Interviewer: The target is a Bacillus protein annotated as group-specific, and the binder is a 63-residue minibinder.

Target: MKKKKKIDLNSTLCKIVEECEQVQKIGTFNFKKIDNDFFLTDIDYDLLKLLHLSKKDVINKNLKDICINRKTKNLLYSVCQTAWESNLANVFTICLHDILYCFILKTITSEKVGKMVRGYCVPVNQNGEFRITDSITTFSRNDFI

Starting binder: MKEEMKKILQNIDNYTAEEIAEFMDSKGFNTGTPEERKKKAKTPAEQKQRALAMLLLIYKYYG

What is the site like?

Designer: It spans the target's helical L9, T12 and I16, strand residues including V91, C102 and V122, and a loop carrying E129 and F130. Every structure and outcome here is a computed prediction, not a laboratory measurement.

Interviewer: Each candidate mutates the parent, our best binder so far. Binder K6 forms a salt bridge with target E129, and binder T31 touches target L9. Do K6E and T31I weaken binding?

Designer: Yes, the prediction is weaker. Binder E6 loses the bridge, probably repelled by the like charge, and I31 hardly reaches target L9.

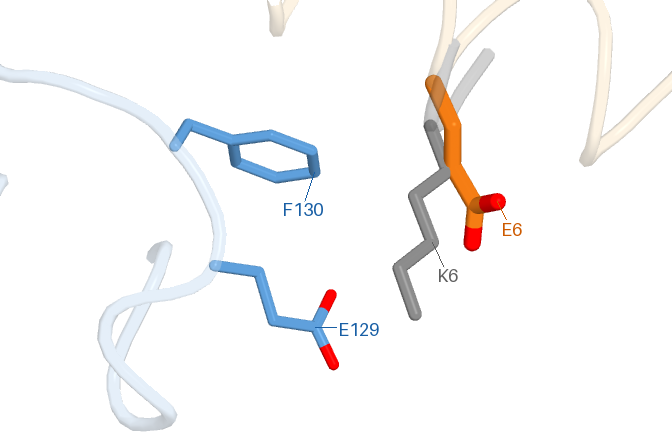
K6E near target E129 and F130, with the old side chain gray, the new orange and target residues blue. Only one of the repeated predictions is pictured each time, with dashes for its possible hydrogen bonds; a bond that most other predictions lack is treated as absent in the text.

Interviewer: Binder L57 rests against target C102, I104 and V122. With L57E plus K6E, is binding tightened or loosened?

Designer: Greatly loosened, by the look of it: no reliable pose is predicted. Burying a charge among those hydrophobic residues is probably costly.

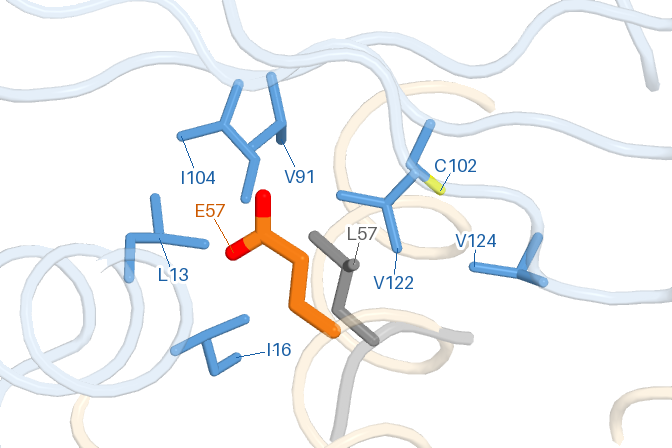
L57E overlaid on the parent's pose, near target C102, I104 and V122.

Interviewer: Binder F29 touches target L9 and T12; binder L56 meets target C102, V124 and F130. Would F29Y with L56F bind weaker or stronger?

Designer: Probably neither; the predictions are roughly equal, so the parent stays. Y29 shifts to target I7 and F56 adds target T93 and L100, but losses elsewhere may offset this.

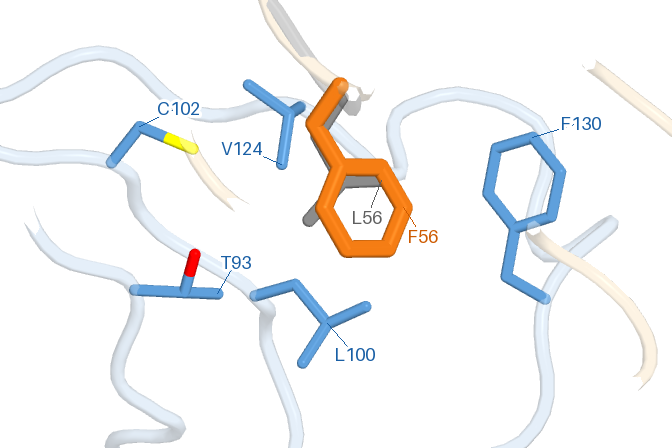
L56F among target T93, L100, C102, V124 and F130.

Interviewer: Binder Q10 touches target F130, and binder R50 hydrogen-bonds to target N90. True or false: Q10E with R50F binds about like the parent?

Designer: False; it is predicted to bind better and becomes the parent. E10 hydrogen-bonds to target R131's backbone, while F50 lies against target L9, N90 and V91. That largely nonpolar patch plausibly prefers a ring to a charge.

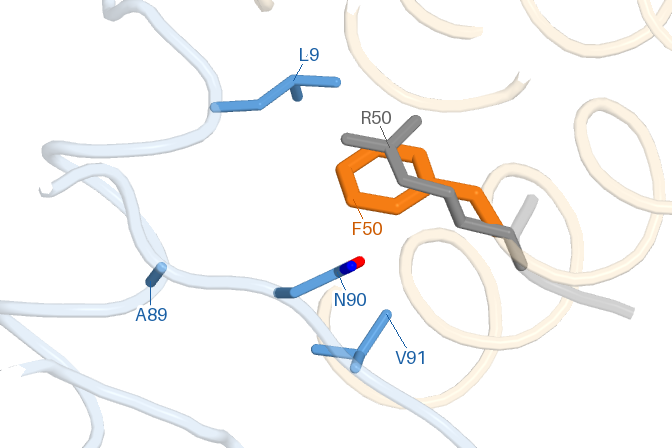
R50F beside target L9, N90 and V91.

Interviewer: Binder A53 touches target V91; binder K60 hydrogen-bonds to target P123's backbone. Does binding rise after A53V and K60F?

Designer: No, predicted binding falls. V53 adds target T93 and C102, and F60 reaches target F130 but cannot make lysine's hydrogen bond. The added bulk may also displace the binder's first helix, which loses polar contacts.

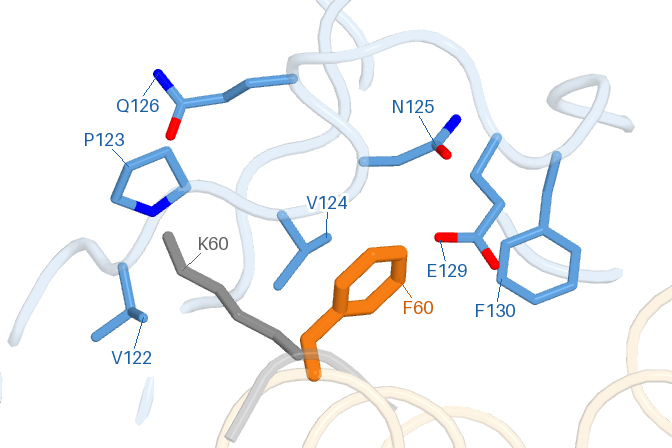
K60F near target P123, V124, N125 and F130.

Interviewer: Binder F29 now sits against target I7, and binder M54 against target L9, T12 and L13. Do F29V and M54L weaken binding?

Designer: Yes, sharply, in the prediction. V29 still touches target I7, but L54 keeps only target L9. Branched leucine may lack methionine's flexible reach.

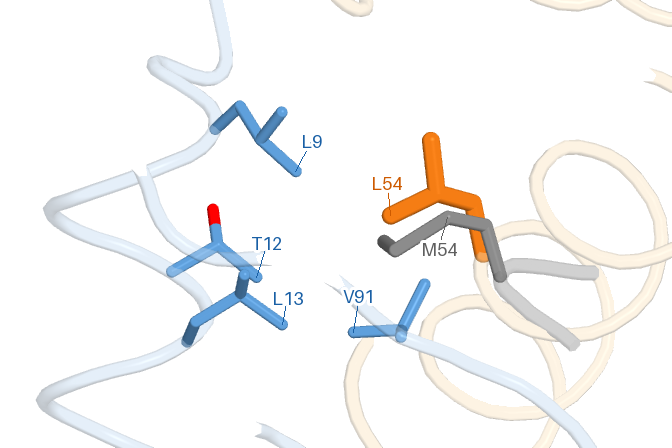
M54L beside target L9, T12 and L13.

Interviewer: Binder L9 touches target F130 and I136, and binder K60 bonds to target P123. Do L9Y and K60E tighten or loosen binding?

Designer: They are predicted to loosen it. Y9 hydrogen-bonds to target R131, and E60 to target N125 and Q126. These bonds apparently don't repay the lost contacts with target I136, P123 and E129.

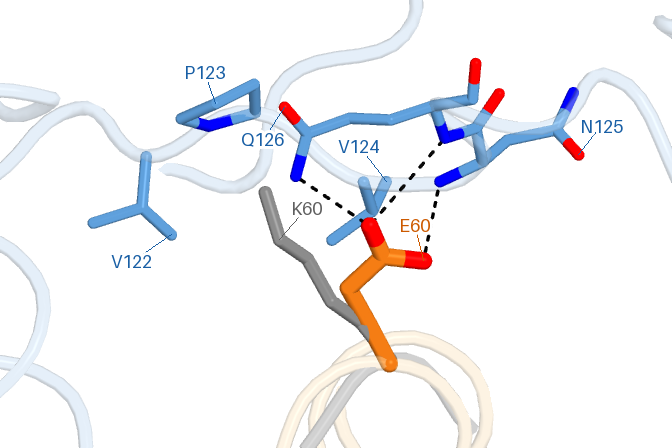
K60E near target P123, N125 and Q126.

Interviewer: Binder E10 bonds to target R131's backbone, and binder D25 pairs with target K6. Would E10Q with D25E be weaker or stronger?

Designer: Predicted about equal, leaving the parent in place. Q10 loses that bond, while E25 keeps the salt bridge. This hints that R50F mattered more than Q10E earlier, without isolating it.

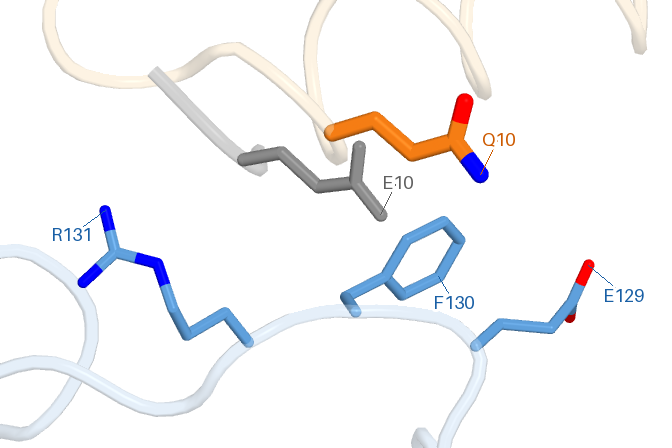
E10Q beside target F130 and R131.

Interviewer: Binder A53 meets target V91, and binder Y62 meets target T12. True or false: A53I with Y62I binds about like the parent?

Designer: False; modelled binding is worse. I53 adds target T93, and I62 moves to target I16. As with valine, a branched side chain at 53 may crowd the target's strands.

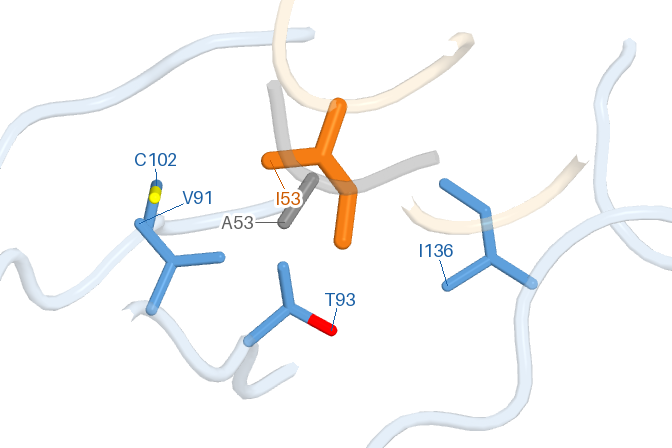
A53I near target V91 and T93.

Interviewer: Binder Y59 hydrogen-bonds to target E129, and binder K60 to target P123. Does binding rise after Y59F and K60W?

Designer: No, it is expected to fall. W60 keeps the bond and adds target I16 and V122, but F59 lacks the hydroxyl that reached target E129. That loss or tryptophan's bulk could be responsible.

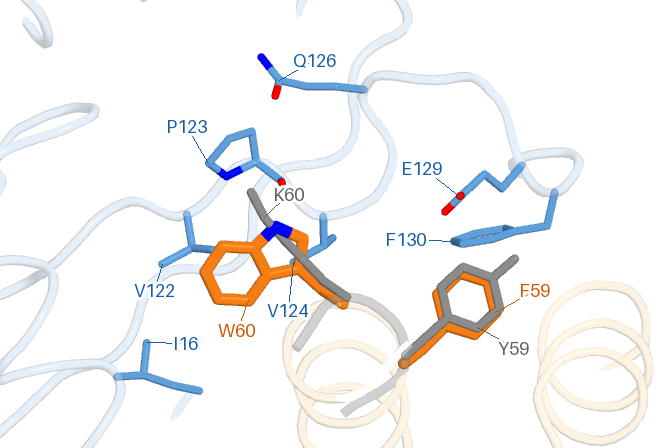
K60W and Y59F near target I16, V122, P123 and E129.

Interviewer: Binder D13 hydrogen-bonds to target S135, and binder F29 touches target I7. Do D13T and F29I weaken binding?

Designer: Yes, the predicted drop is large. T13 loses the bond, I29 still touches target I7, and the pose shifts. Since tyrosine was tolerated at 29 and both branched replacements accompany large drops, a ring may steady this loop.

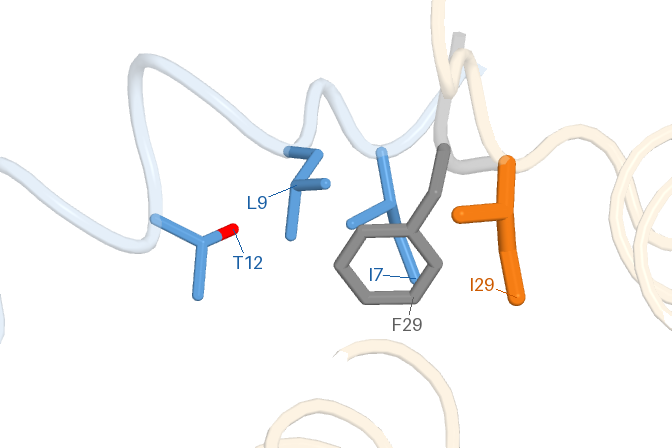
F29I near target I7, L9 and T12.

Interviewer: Binder Q49 hydrogen-bonds to target T138, and binder F50 covers target L9, N90 and V91. With Q49Y and F50I, is binding tightened or loosened?

Designer: Much loosened, it appears, with no dependable pose predicted. Isoleucine may underfill the ring's space, or tyrosine may fit poorly at 49.

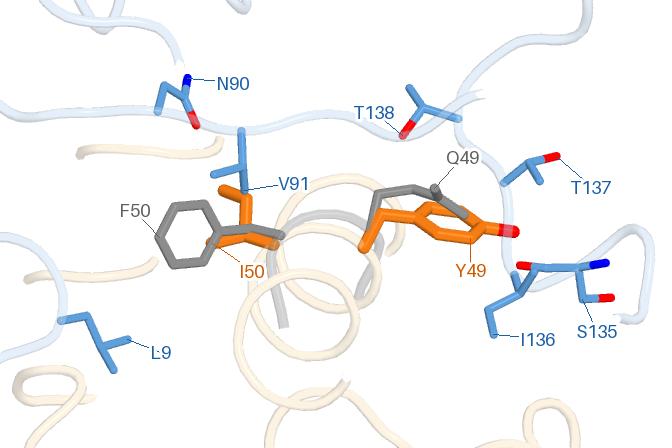
Q49Y and F50I overlaid on the parent's pose, near target L9, V91 and T138.

Interviewer: Binder K6 bonds to target E129's backbone, and binder Y61 lies against target I16, C20 and V122. Would K6Y with Y61E be weaker or stronger?

Designer: Far weaker, most likely; the prediction finds no convincing placement. Glutamate at 61 would face a hydrophobic patch, and position 6 again loses its positive charge.

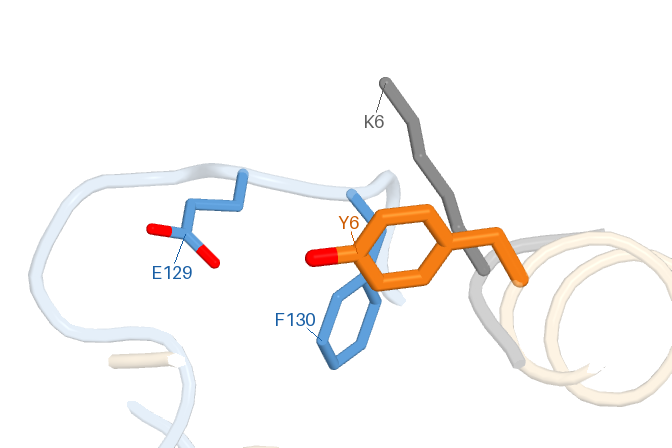
K6Y overlaid on the parent's pose, near target E129 and F130.

Interviewer: Back to binder Q49, by target T138, and binder F50, by target L9, N90 and V91. True or false: Q49R with F50L binds about like the parent?

Designer: False; computed binding is worse. R49 touches target T138 without hydrogen-bonding, and L50 only grazes target N90 and V91, suggesting leucine is too small.

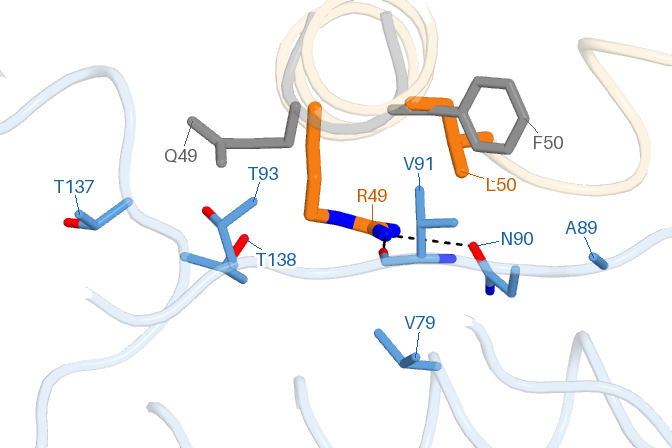
Q49R and F50L near target N90, V91 and T138.

Interviewer: Binder N30 makes backbone hydrogen bonds with target I7 and L9; binder L56 touches target L100, C102, V124, F130 and I136. Does binding rise after N30D and L56F?

Designer: Yes, predicted binding rises, giving a new parent. D30 keeps those bonds and contacts target K6, whose positive charge may suit it. F56 trades target C102 for N125 and I132. L56F appeared in a neutral pair earlier, so its share is uncertain.

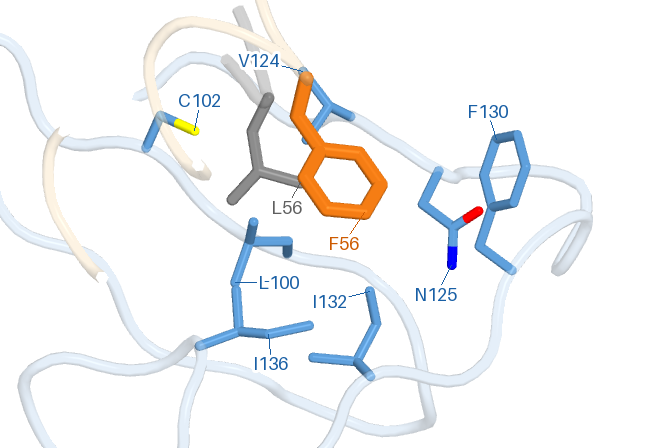
L56F among target L100, V124, N125, F130 and I132.

Interviewer: Binder L57 touches target C102, V122 and V124; binder Y62 touches target T12 and I16. Do L57M and Y62D weaken binding?

Designer: Yes, substantially, as modelled. M57 reaches target L13 and I16, but D62 scarcely meets target T12. Replacing a broad ring with a short acid probably leaves that helix poorly covered.

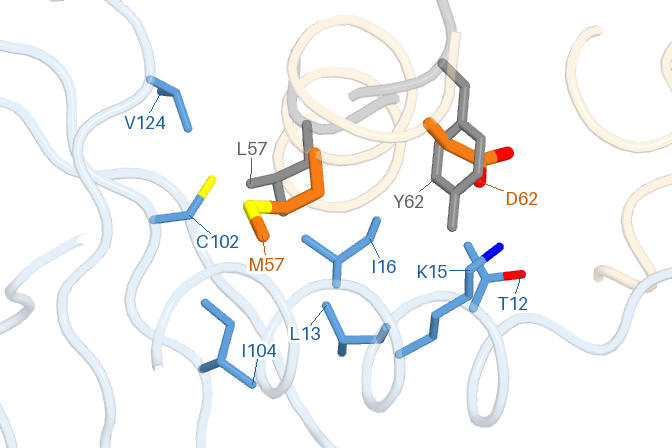
L57M and Y62D near target T12, L13, I16 and C102.

Interviewer: Binder K40 hydrogen-bonds to target A89's backbone, and binder F56 sits among target L100, V124 and F130. Do K40L and F56L tighten or loosen binding?

Designer: They tighten it in the prediction, and both carry forward. L40 nestles against target T82, L88 and N90, with a backbone hydrogen bond to N90, while L56 regains target C102. Nonpolar packing at 40 is a plausible reason, and 56 apparently needs no ring.

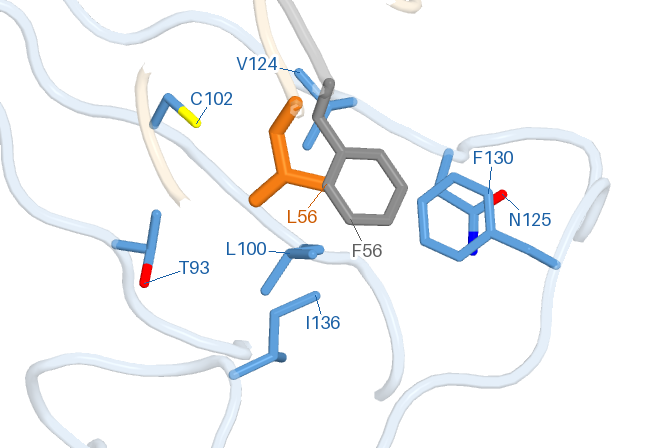
F56L among target L100, C102, V124 and F130.

Interviewer: Binder I12 touches target S135 and I136, and binder L40 touches target T82, L88 and N90. Would I12P with L40A be weaker or stronger?

Designer: Weaker, the prediction suggests. P12 loses target I136, and A40 merely brushes target T82. Both probably give up useful hydrophobic contact.

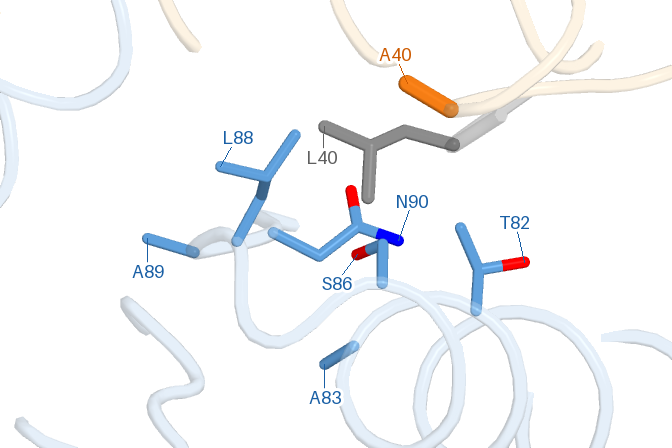
L40A near target T82, L88 and N90.

Interviewer: Binder F50 covers target L9, N90 and V91, and binder Y59 bonds to target E129. True or false: F50Y with Y59W binds about like the parent?

Designer: False; predicted binding is far worse. W59 keeps the bond, while Y50 loses target L9. A hydroxyl may be unwelcome there, though the contacts don't fully explain so large a drop.

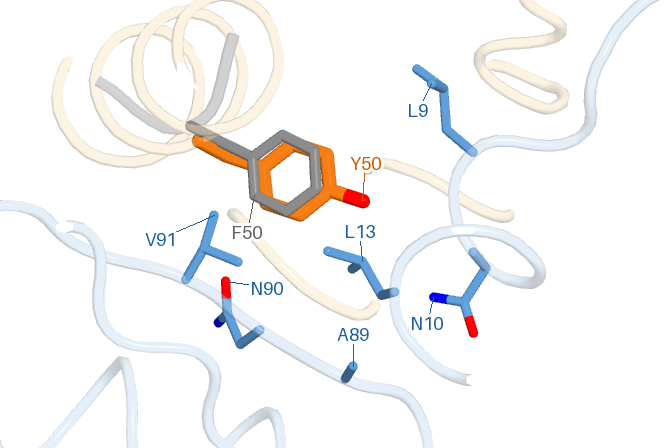
F50Y beside target L9, N90 and V91.

Interviewer: Which design is best overall?

Designer: The one carrying Q10E, N30D, K40L and R50F. It has a confident modelled interface and is predicted to bind far better than the starting binder.

Final binder: MKEEMKKILENIDNYTAEEIAEFMDSKGFDTGTPEERKKLAKTPAEQKQFALAMLLLIYKYYG

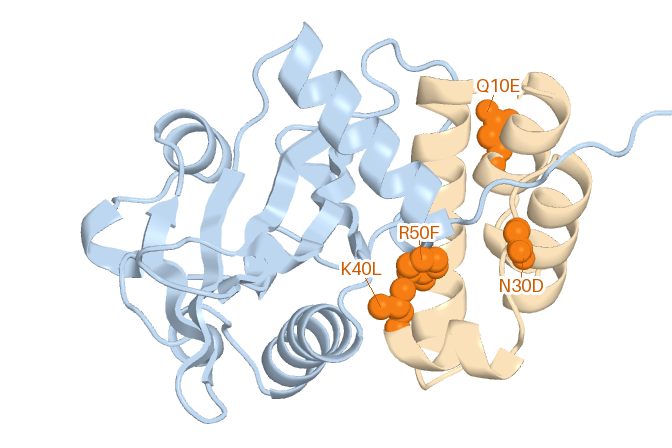
The final complex, with the target pale blue, the binder pale orange and changed side chains as orange spheres.

Interviewer: What does this target want from a binder?

Designer: Paired mutations blur individual credit, but the predictions favor a hydrophobic face on the binder's fourth helix: phenylalanine at 50 against target L9 and V91, small alanine at 53, methionine at 54, leucines at 56 and 57, and tyrosines at 61 and 62. Leucine at 40 suits the patch around target L88.

Around that core, they favor binder K6 and Y59 facing target E129, K60 reaching target P123's backbone, and a ring at 29. Binder D25 and D30 sit near target K6, with the binder's loop backbone bonded to target I7 and L9.

They disfavor acids at binder positions 6, 57, 61 and 62, branching at 29 or 53, and smaller or hydroxyl-bearing replacements at 50. Extra contacts from a bulkier side chain do not reliably improve predicted binding.